# Nanobody substitutions against the Gimesia carbon storage regulator

The target, carbon storage regulator from Gimesia: MFVISRKTNESVFINELEVTVGWIRFNKVQLIIGFDDEIAPLEDILYESTKMEIGDEISIIAVHITKDKVRLGIDAPRGTRIDRSKGPES

The starting nanobody binder, numbered sequentially along its chain: QVQLVESGGGLVQAGGSLRLSCAASGNISSNNTMGWYRQTPGSQRELVATIKRLFGVFAGNTNYVDSVKGRFTISGDNAKNTVYLQMSSLKPEDTAVYYCNLKFITLRPLGVAEYWGQGTQVTVSS

In silico complex, binder last:
Amino acid sequence: MFVISRKTNESVFINELEVTVGWIRFNKVQLIIGFDDEIAPLEDILYESTKMEIGDEISIIAVHITKDKVRLGIDAPRGTRIDRSKGPES
Amino acid sequence: QVQLVESGGGLVQAGGSLRLSCAASGNISSNNTMGWYRQTPGSQRELVATIKRLFGVFAGNTNYVDSVKGRFTISGDNAKNTVYLQMSSLKPEDTAVYYCNLKFITLRPLGVAEYWGQGTQVTVSS
């Protein structure tokens, strides 16, 4: 499991997928999920200690939520790129 | 099931105006992108305009192809789940079948769901 802390408007990239932290509330956080600037990103709400599944092989867990940040746990297959910044373009 | 129903096409003289409507229904993500594309015989569909909907509300994130900027306006009605294309100063080269398009991100499978309307003919006479 990859673990990363993010504040509002901060992102983690899972391969080409951008996961952005939106608002943070007691025991829940908004996640904004996209991979194309032309298409409106998906929004969802993740509760502390709950899991969001992305496809068959990726999951995101809100491990711990504080007032101004969330600790995300990411499970993904070996070889998956997980980074704070967009990967090298071409 | 997602359905897109277009209306408002027809015959109009050059310099005239027309308003296209696209009503969306079905199981649609509250975050989506709707738009209009057009096609003439023997060509690929061309983007005309798009508008994003965020949390069920048309957000005004609009995009236009250069050839229609200043003449066409895309807008939406949240209550009716409908997008409009207001076309003004129409030219014969705007003659095409206009298609409504809807896209939204899915998580399982991870990807983009895409839907098209049946198309509505717009004919601009000189």

All structures and outcomes here were computed, not measured in a laboratory.

## Trial 1

The first substitution was S to R at position 30, in CDR1, where serine had no stable target contact. The variant was predicted to bind more tightly and became the baseline. Arginine found no stable partner either, so the contacts left the gain unexplained.

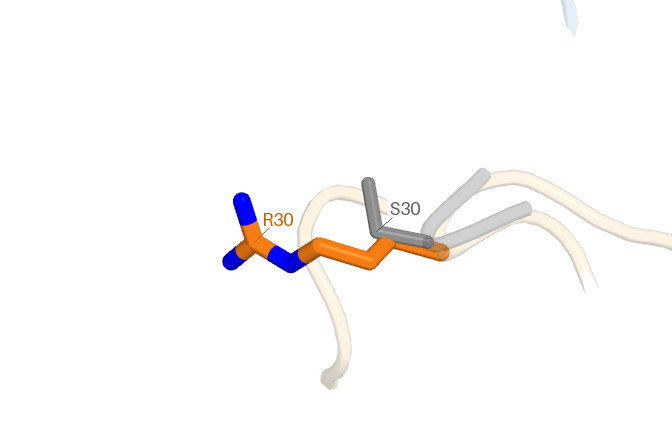
S to R at position 30, with no target residue near enough to draw; close-ups show old side chains gray, new ones orange and target residues blue. These views use one predicted model apiece and draw its polar contacts as dashes; some don't hold up in repeat predictions, and the text doesn't count them.

## Trial 2

N to I at position 32 replaced an asparagine that grazed target A40. With this applied, predicted binding strengthened, and the substitution was kept. Isoleucine also only grazed A40, but binder R30 gained a salt bridge to target E43, suggesting an indirect benefit.

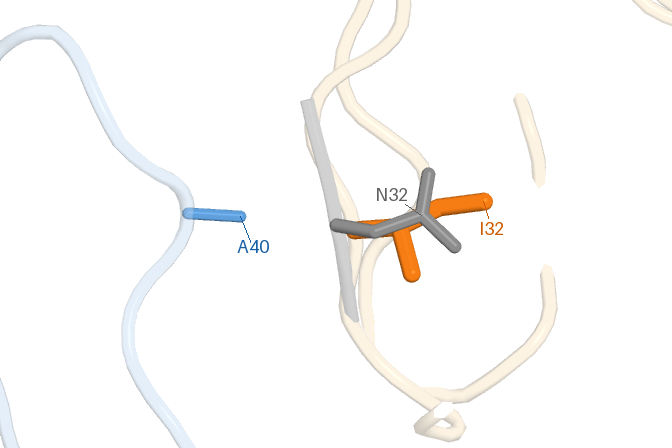
N to I at position 32, with target A40.

## Trial 3

T to L at position 33 replaced a threonine hydrogen-bonded to the backbone of target A40. This was expected to weaken the complex greatly and was discarded. Leucine merely brushed target E38, I39 and A40. Lacking a hydroxyl, it probably gave up a useful bond for little packing.

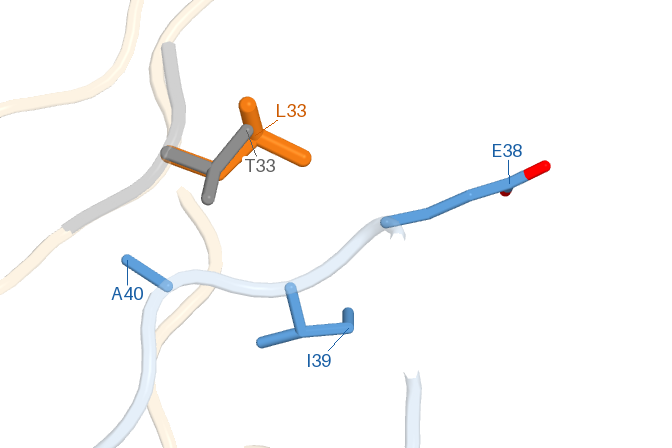
T to L at position 33, with target E38, I39 and A40.

## Trial 4

R to G at position 30 came with T to V at position 106, in CDR3. The arginine had paired with target E43, while the threonine had no lasting contact. The modelled result was an improvement, and both were carried forward. Neither new residue held the target steadily. The salt bridge was evidently dispensable, but the contacts did not explain the gain or single out either substitution.

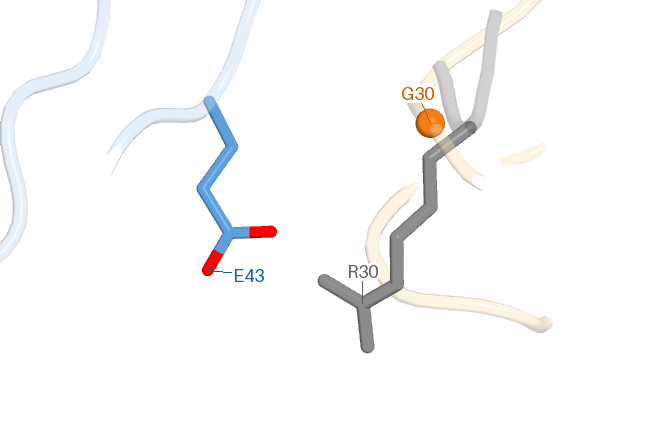
R to G at position 30, with target E43.

## Trial 5

I to Y at position 105 replaced an isoleucine nestled against target F35, I39, P41 and L42. Taken alone, it was predicted to bind far less tightly than the baseline and was not kept. Tyrosine added contacts with target G34 and A40 and hydrogen bonds to the F35 and D36 backbone. However, binder L107 lost target I33, and binder V112 lost target F35. In this setting, the larger ring may have disturbed its neighbors' packing.

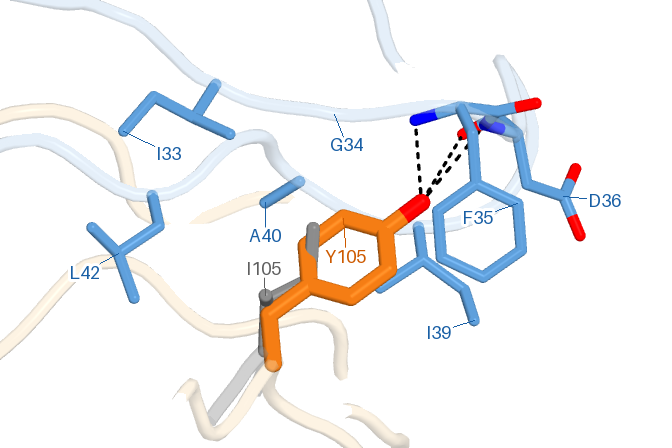
I to Y at position 105, with target residues including F35, D36, I39 and L42.

## Trial 6

L to D at position 110 replaced a leucine resting on target L17, F35 and I54. Predicted binding weakened sharply, so leucine stayed. Aspartate touched only target I54 and G55, and binder R108 lost its contact with G55. A short, charged side chain probably suited this hydrophobic patch poorly.

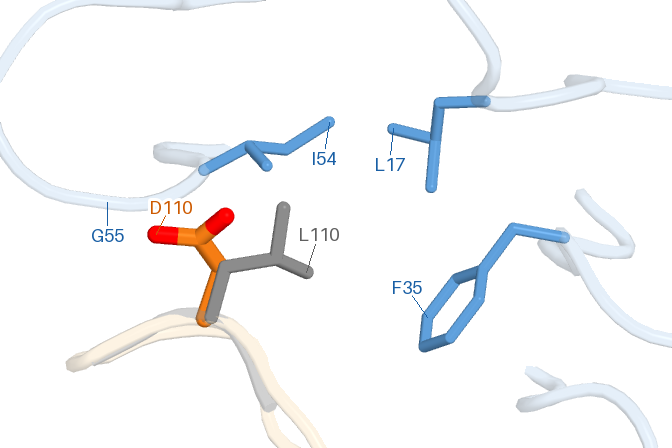
L to D at position 110, with target L17, F35, I54 and G55.

## Trial 7

L to G at position 107 came with R to Q at position 108. The leucine had lain against target I33, L42, M52 and I54, with a backbone hydrogen bond to G55. The arginine had touched target G55 and formed a salt bridge with E53.

The pair was expected to weaken the complex greatly and was dropped. Glycine kept only the backbone bond, glutamine hydrogen-bonded to the target's E53 backbone, and binder I105 lost target P41. Lost hydrophobic packing and lost charge could both have contributed.

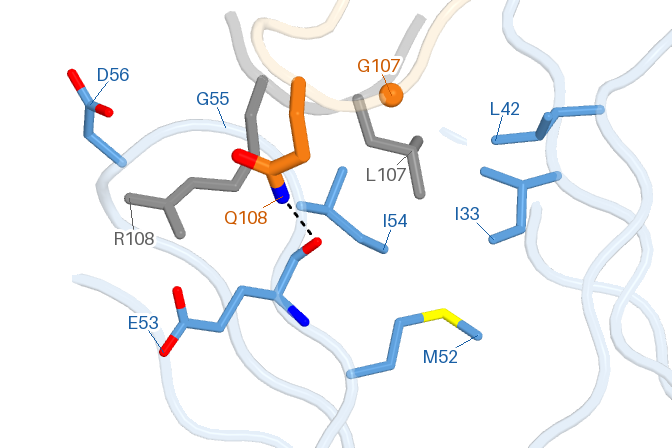
L to G at position 107 and R to Q at position 108, with target residues including L42, M52, E53 and I54.

## Trial 8

S to A at position 29 changed a serine with no stable target contact. The computed result was roughly a wash, and the baseline stood. Alanine made no stable contact either, consistent with a position outside the interface.

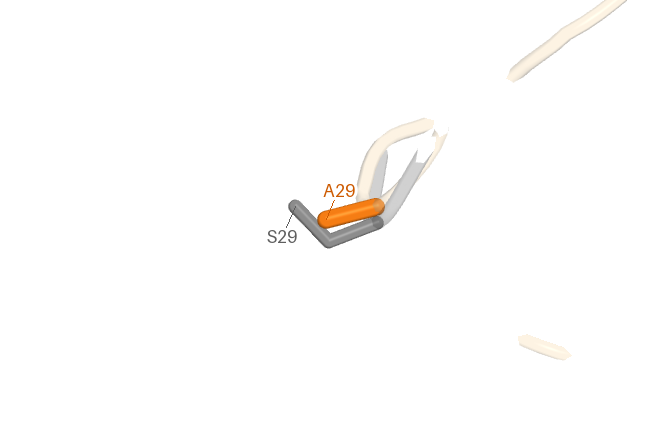
S to A at position 29, with no target residue near enough to draw.

## Trial 9

F to W at position 104 accompanied I to Y at position 105. The phenylalanine had no steady partner, whereas the isoleucine lay against target F35, I39, P41 and L42. The variant was predicted to bind far less tightly and was discarded. Tryptophan just reached target I39. Tyrosine again bonded to the target's F35 and D36 backbone, and binder V112 again lost F35, suggesting that the problem in trial 5 persisted.

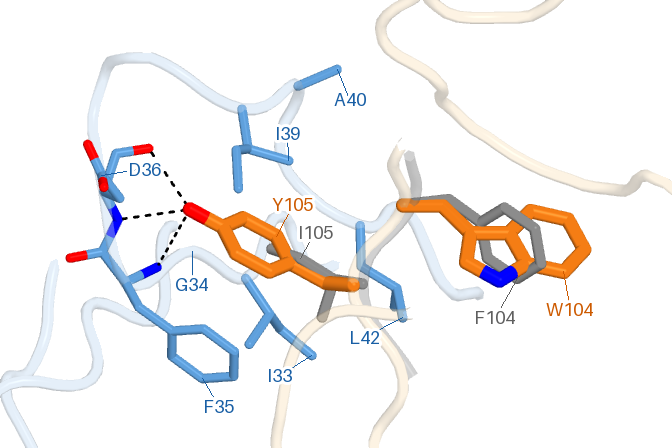
F to W at position 104 and I to Y at position 105, with target residues including F35, D36 and I39.

## Trial 10

S to A at position 29 was combined with I to Y at position 105, altering the unengaged serine and the isoleucine on the target's F35 patch. Predicted binding fell steeply, and neither was kept. Alanine made no stable contact, and tyrosine reproduced the gains and losses of trial 5, making it the likely cause.

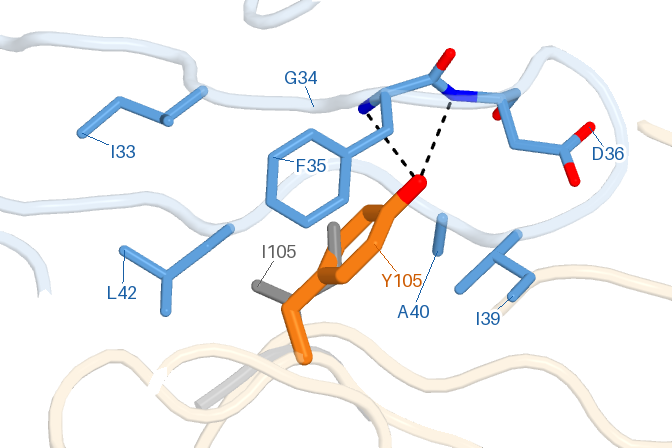
I to Y at position 105, with target residues including I33, F35, D36 and I39.

## Trial 11

I to Y at position 105 was paired with G to R at position 111. The isoleucine had covered target F35, I39, P41 and L42, and the glycine had skimmed F35. The pair was expected to strengthen the complex and became the baseline.

Tyrosine now lay against target F35, D36, I39 and L42, hydrogen-bonding to D36 without its earlier backbone bonds. Binder L54 gained target P41, binder K103 formed a salt bridge to target E38, and binder L110 reached target G55. Binder L107 lost target I33 and its bond to G55, while binder R108 exchanged target E53 for D44.

R111 had no steady contact, yet it was the only difference from trial 5. Replacing flexible glycine may have reshaped the loop to accommodate tyrosine. Arginine was never tested here without that tyrosine.

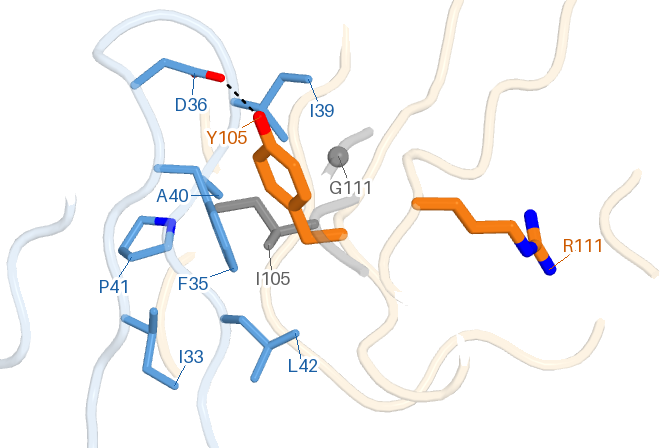
I to Y at position 105 and G to R at position 111, with target residues including F35, D36, I39 and L42.

## Trial 12

R to H at position 108 replaced the arginine paired with target D44. The modelled result was a large impairment, so arginine stayed. Histidine touched target E53 and bonded to its backbone, while binder Y105 returned to bonding with the target's F35 and D36 backbone. The binder's L54 contact with target P41 and K103 bridge to target E38 disappeared. Shorter and mostly neutral, histidine probably could not replace arginine on this acidic surface.

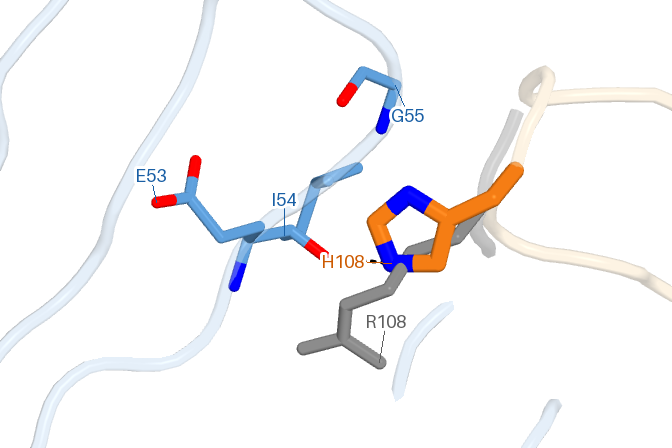
R to H at position 108, with target E53, I54 and G55 and the old binder overlaid on the new pose.

## Trial 13

F to N at position 55, in CDR2, came with L to E at position 110. The phenylalanine had rested on target I32 and E43, and the leucine on target F35, I54 and G55. Predicted binding weakened greatly, and both were dropped. Asparagine hydrogen-bonded to target E43, glutamate retained only target I54, and the binder's salt bridge to target E38 was lost. Either loss of hydrophobic packing could have mattered, though the glutamate echoed trial 6.

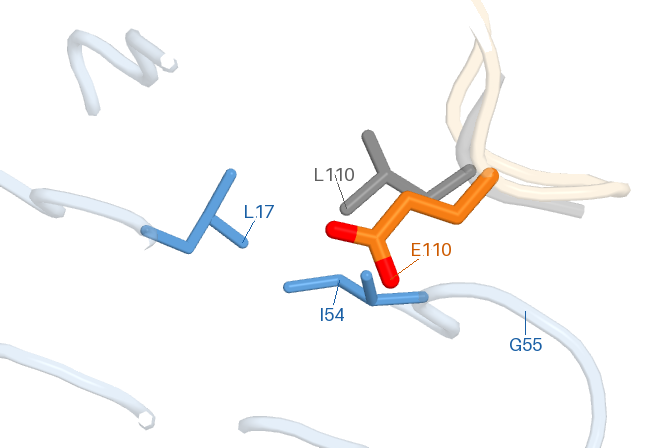
L to E at position 110, with target L17, I54 and G55 and the old binder overlaid on the new pose.

## Trial 14

F to P at position 55 removed the ring lying on target I32 and E43. This was expected to weaken the complex and was not kept. Proline only grazed target E43. Binder N31 gained a hydrogen bond to that residue, but the binder lost its salt bridge to target E38 and hydrogen bond to target D36. Proline probably lacked phenylalanine's reach and may also have constrained the loop.

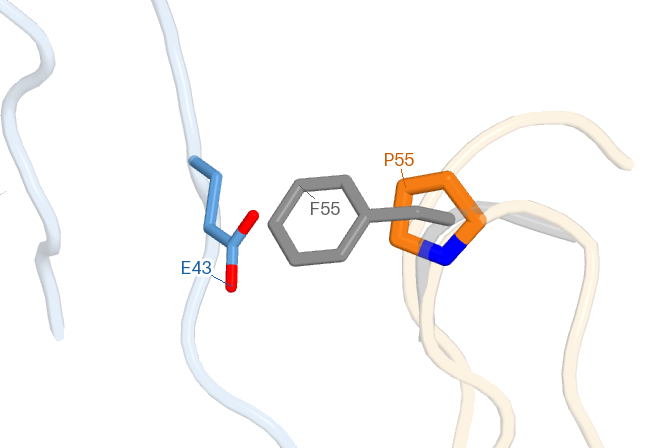
F to P at position 55, with target E43 and the old binder overlaid on the new pose.

## Trial 15

F to I at position 55 accompanied F to D at position 104. The former ring had lain on target I32 and E43, and the latter had brushed target I39. The computed result was a large impairment, and both were discarded. The complex could not be modelled reliably, so no contacts were available to explain it.

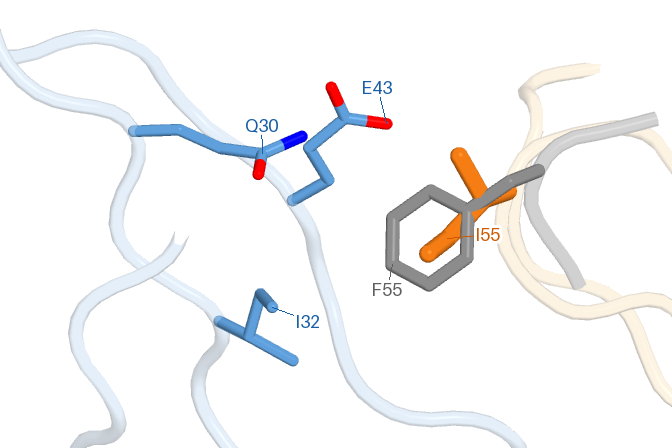
F to I at position 55, with target Q30, I32 and E43 and the variant overlaid on the earlier design's pose.

## Trial 16

L to V at position 54 came with K to N at position 103. The leucine had covered target A40 and P41, while the lysine lay along target E38 and I39, forming a salt bridge with E38. The variant was predicted to bind far less tightly, and the baseline stood. Valine only skimmed target E43, asparagine only skimmed target I39, and binder F55 lost target I32. Shorter reach and lost charge were both plausible causes.

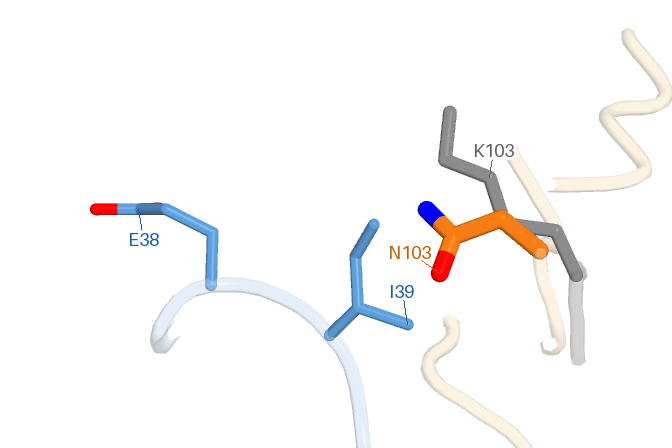
K to N at position 103, with target E38 and I39.

## What this target wants from a binder

The best design came from trial 11 and was predicted, with a confidently modelled interface, to bind far better than the start. It carried G30, I32, Y105, V106 and R111.

Its sequence: QVQLVESGGGLVQAGGSLRLSCAASGNISGNITMGWYRQTPGSQRELVATIKRLFGVFAGNTNYVDSVKGRFTISGDNAKNTVYLQMSSLKPEDTAVYYCNLKFYVLRPLRVAEYWGQGTQVTVSS

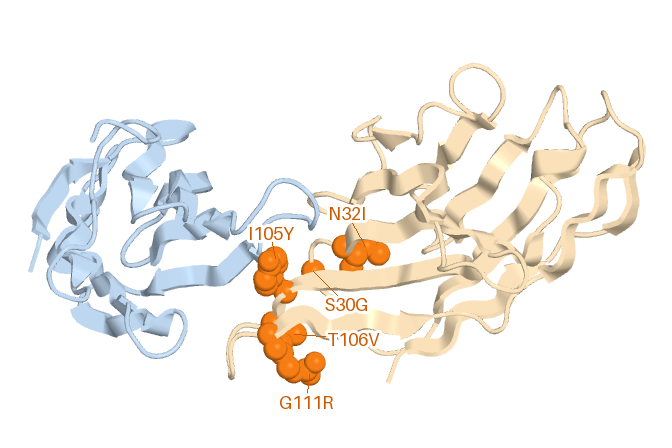
The whole final complex, with the target pale blue, the binder pale orange and side chains that differ from the start as orange spheres.

The predictions favored hydrophobic packing from CDR3, with binder Y105, L107, L110 and V112 covering target F35, I39, L42, M52 and I54. Tyrosine at 105 was favored only alongside R111. In CDR2, binder L54 covered target A40 and P41, and the aromatic F55 covered target I32 and E43.

They also favored long, positive side chains facing target acids: binder K103 at E38 and binder R108 at D44. Binder N31, T33 and K52 hydrogen-bonded to the target backbone at P41, A40 and D37, respectively, although only T33 was varied.

The predictions argued against acids at binder position 110, losing the hydroxyl at 33, and replacing F55 or R108. Shortening L54, K103 or L107 also looked unfavorable, but was tested only in pairs. Extra contacts at one position did not reliably improve predicted binding when its neighbors lost theirs.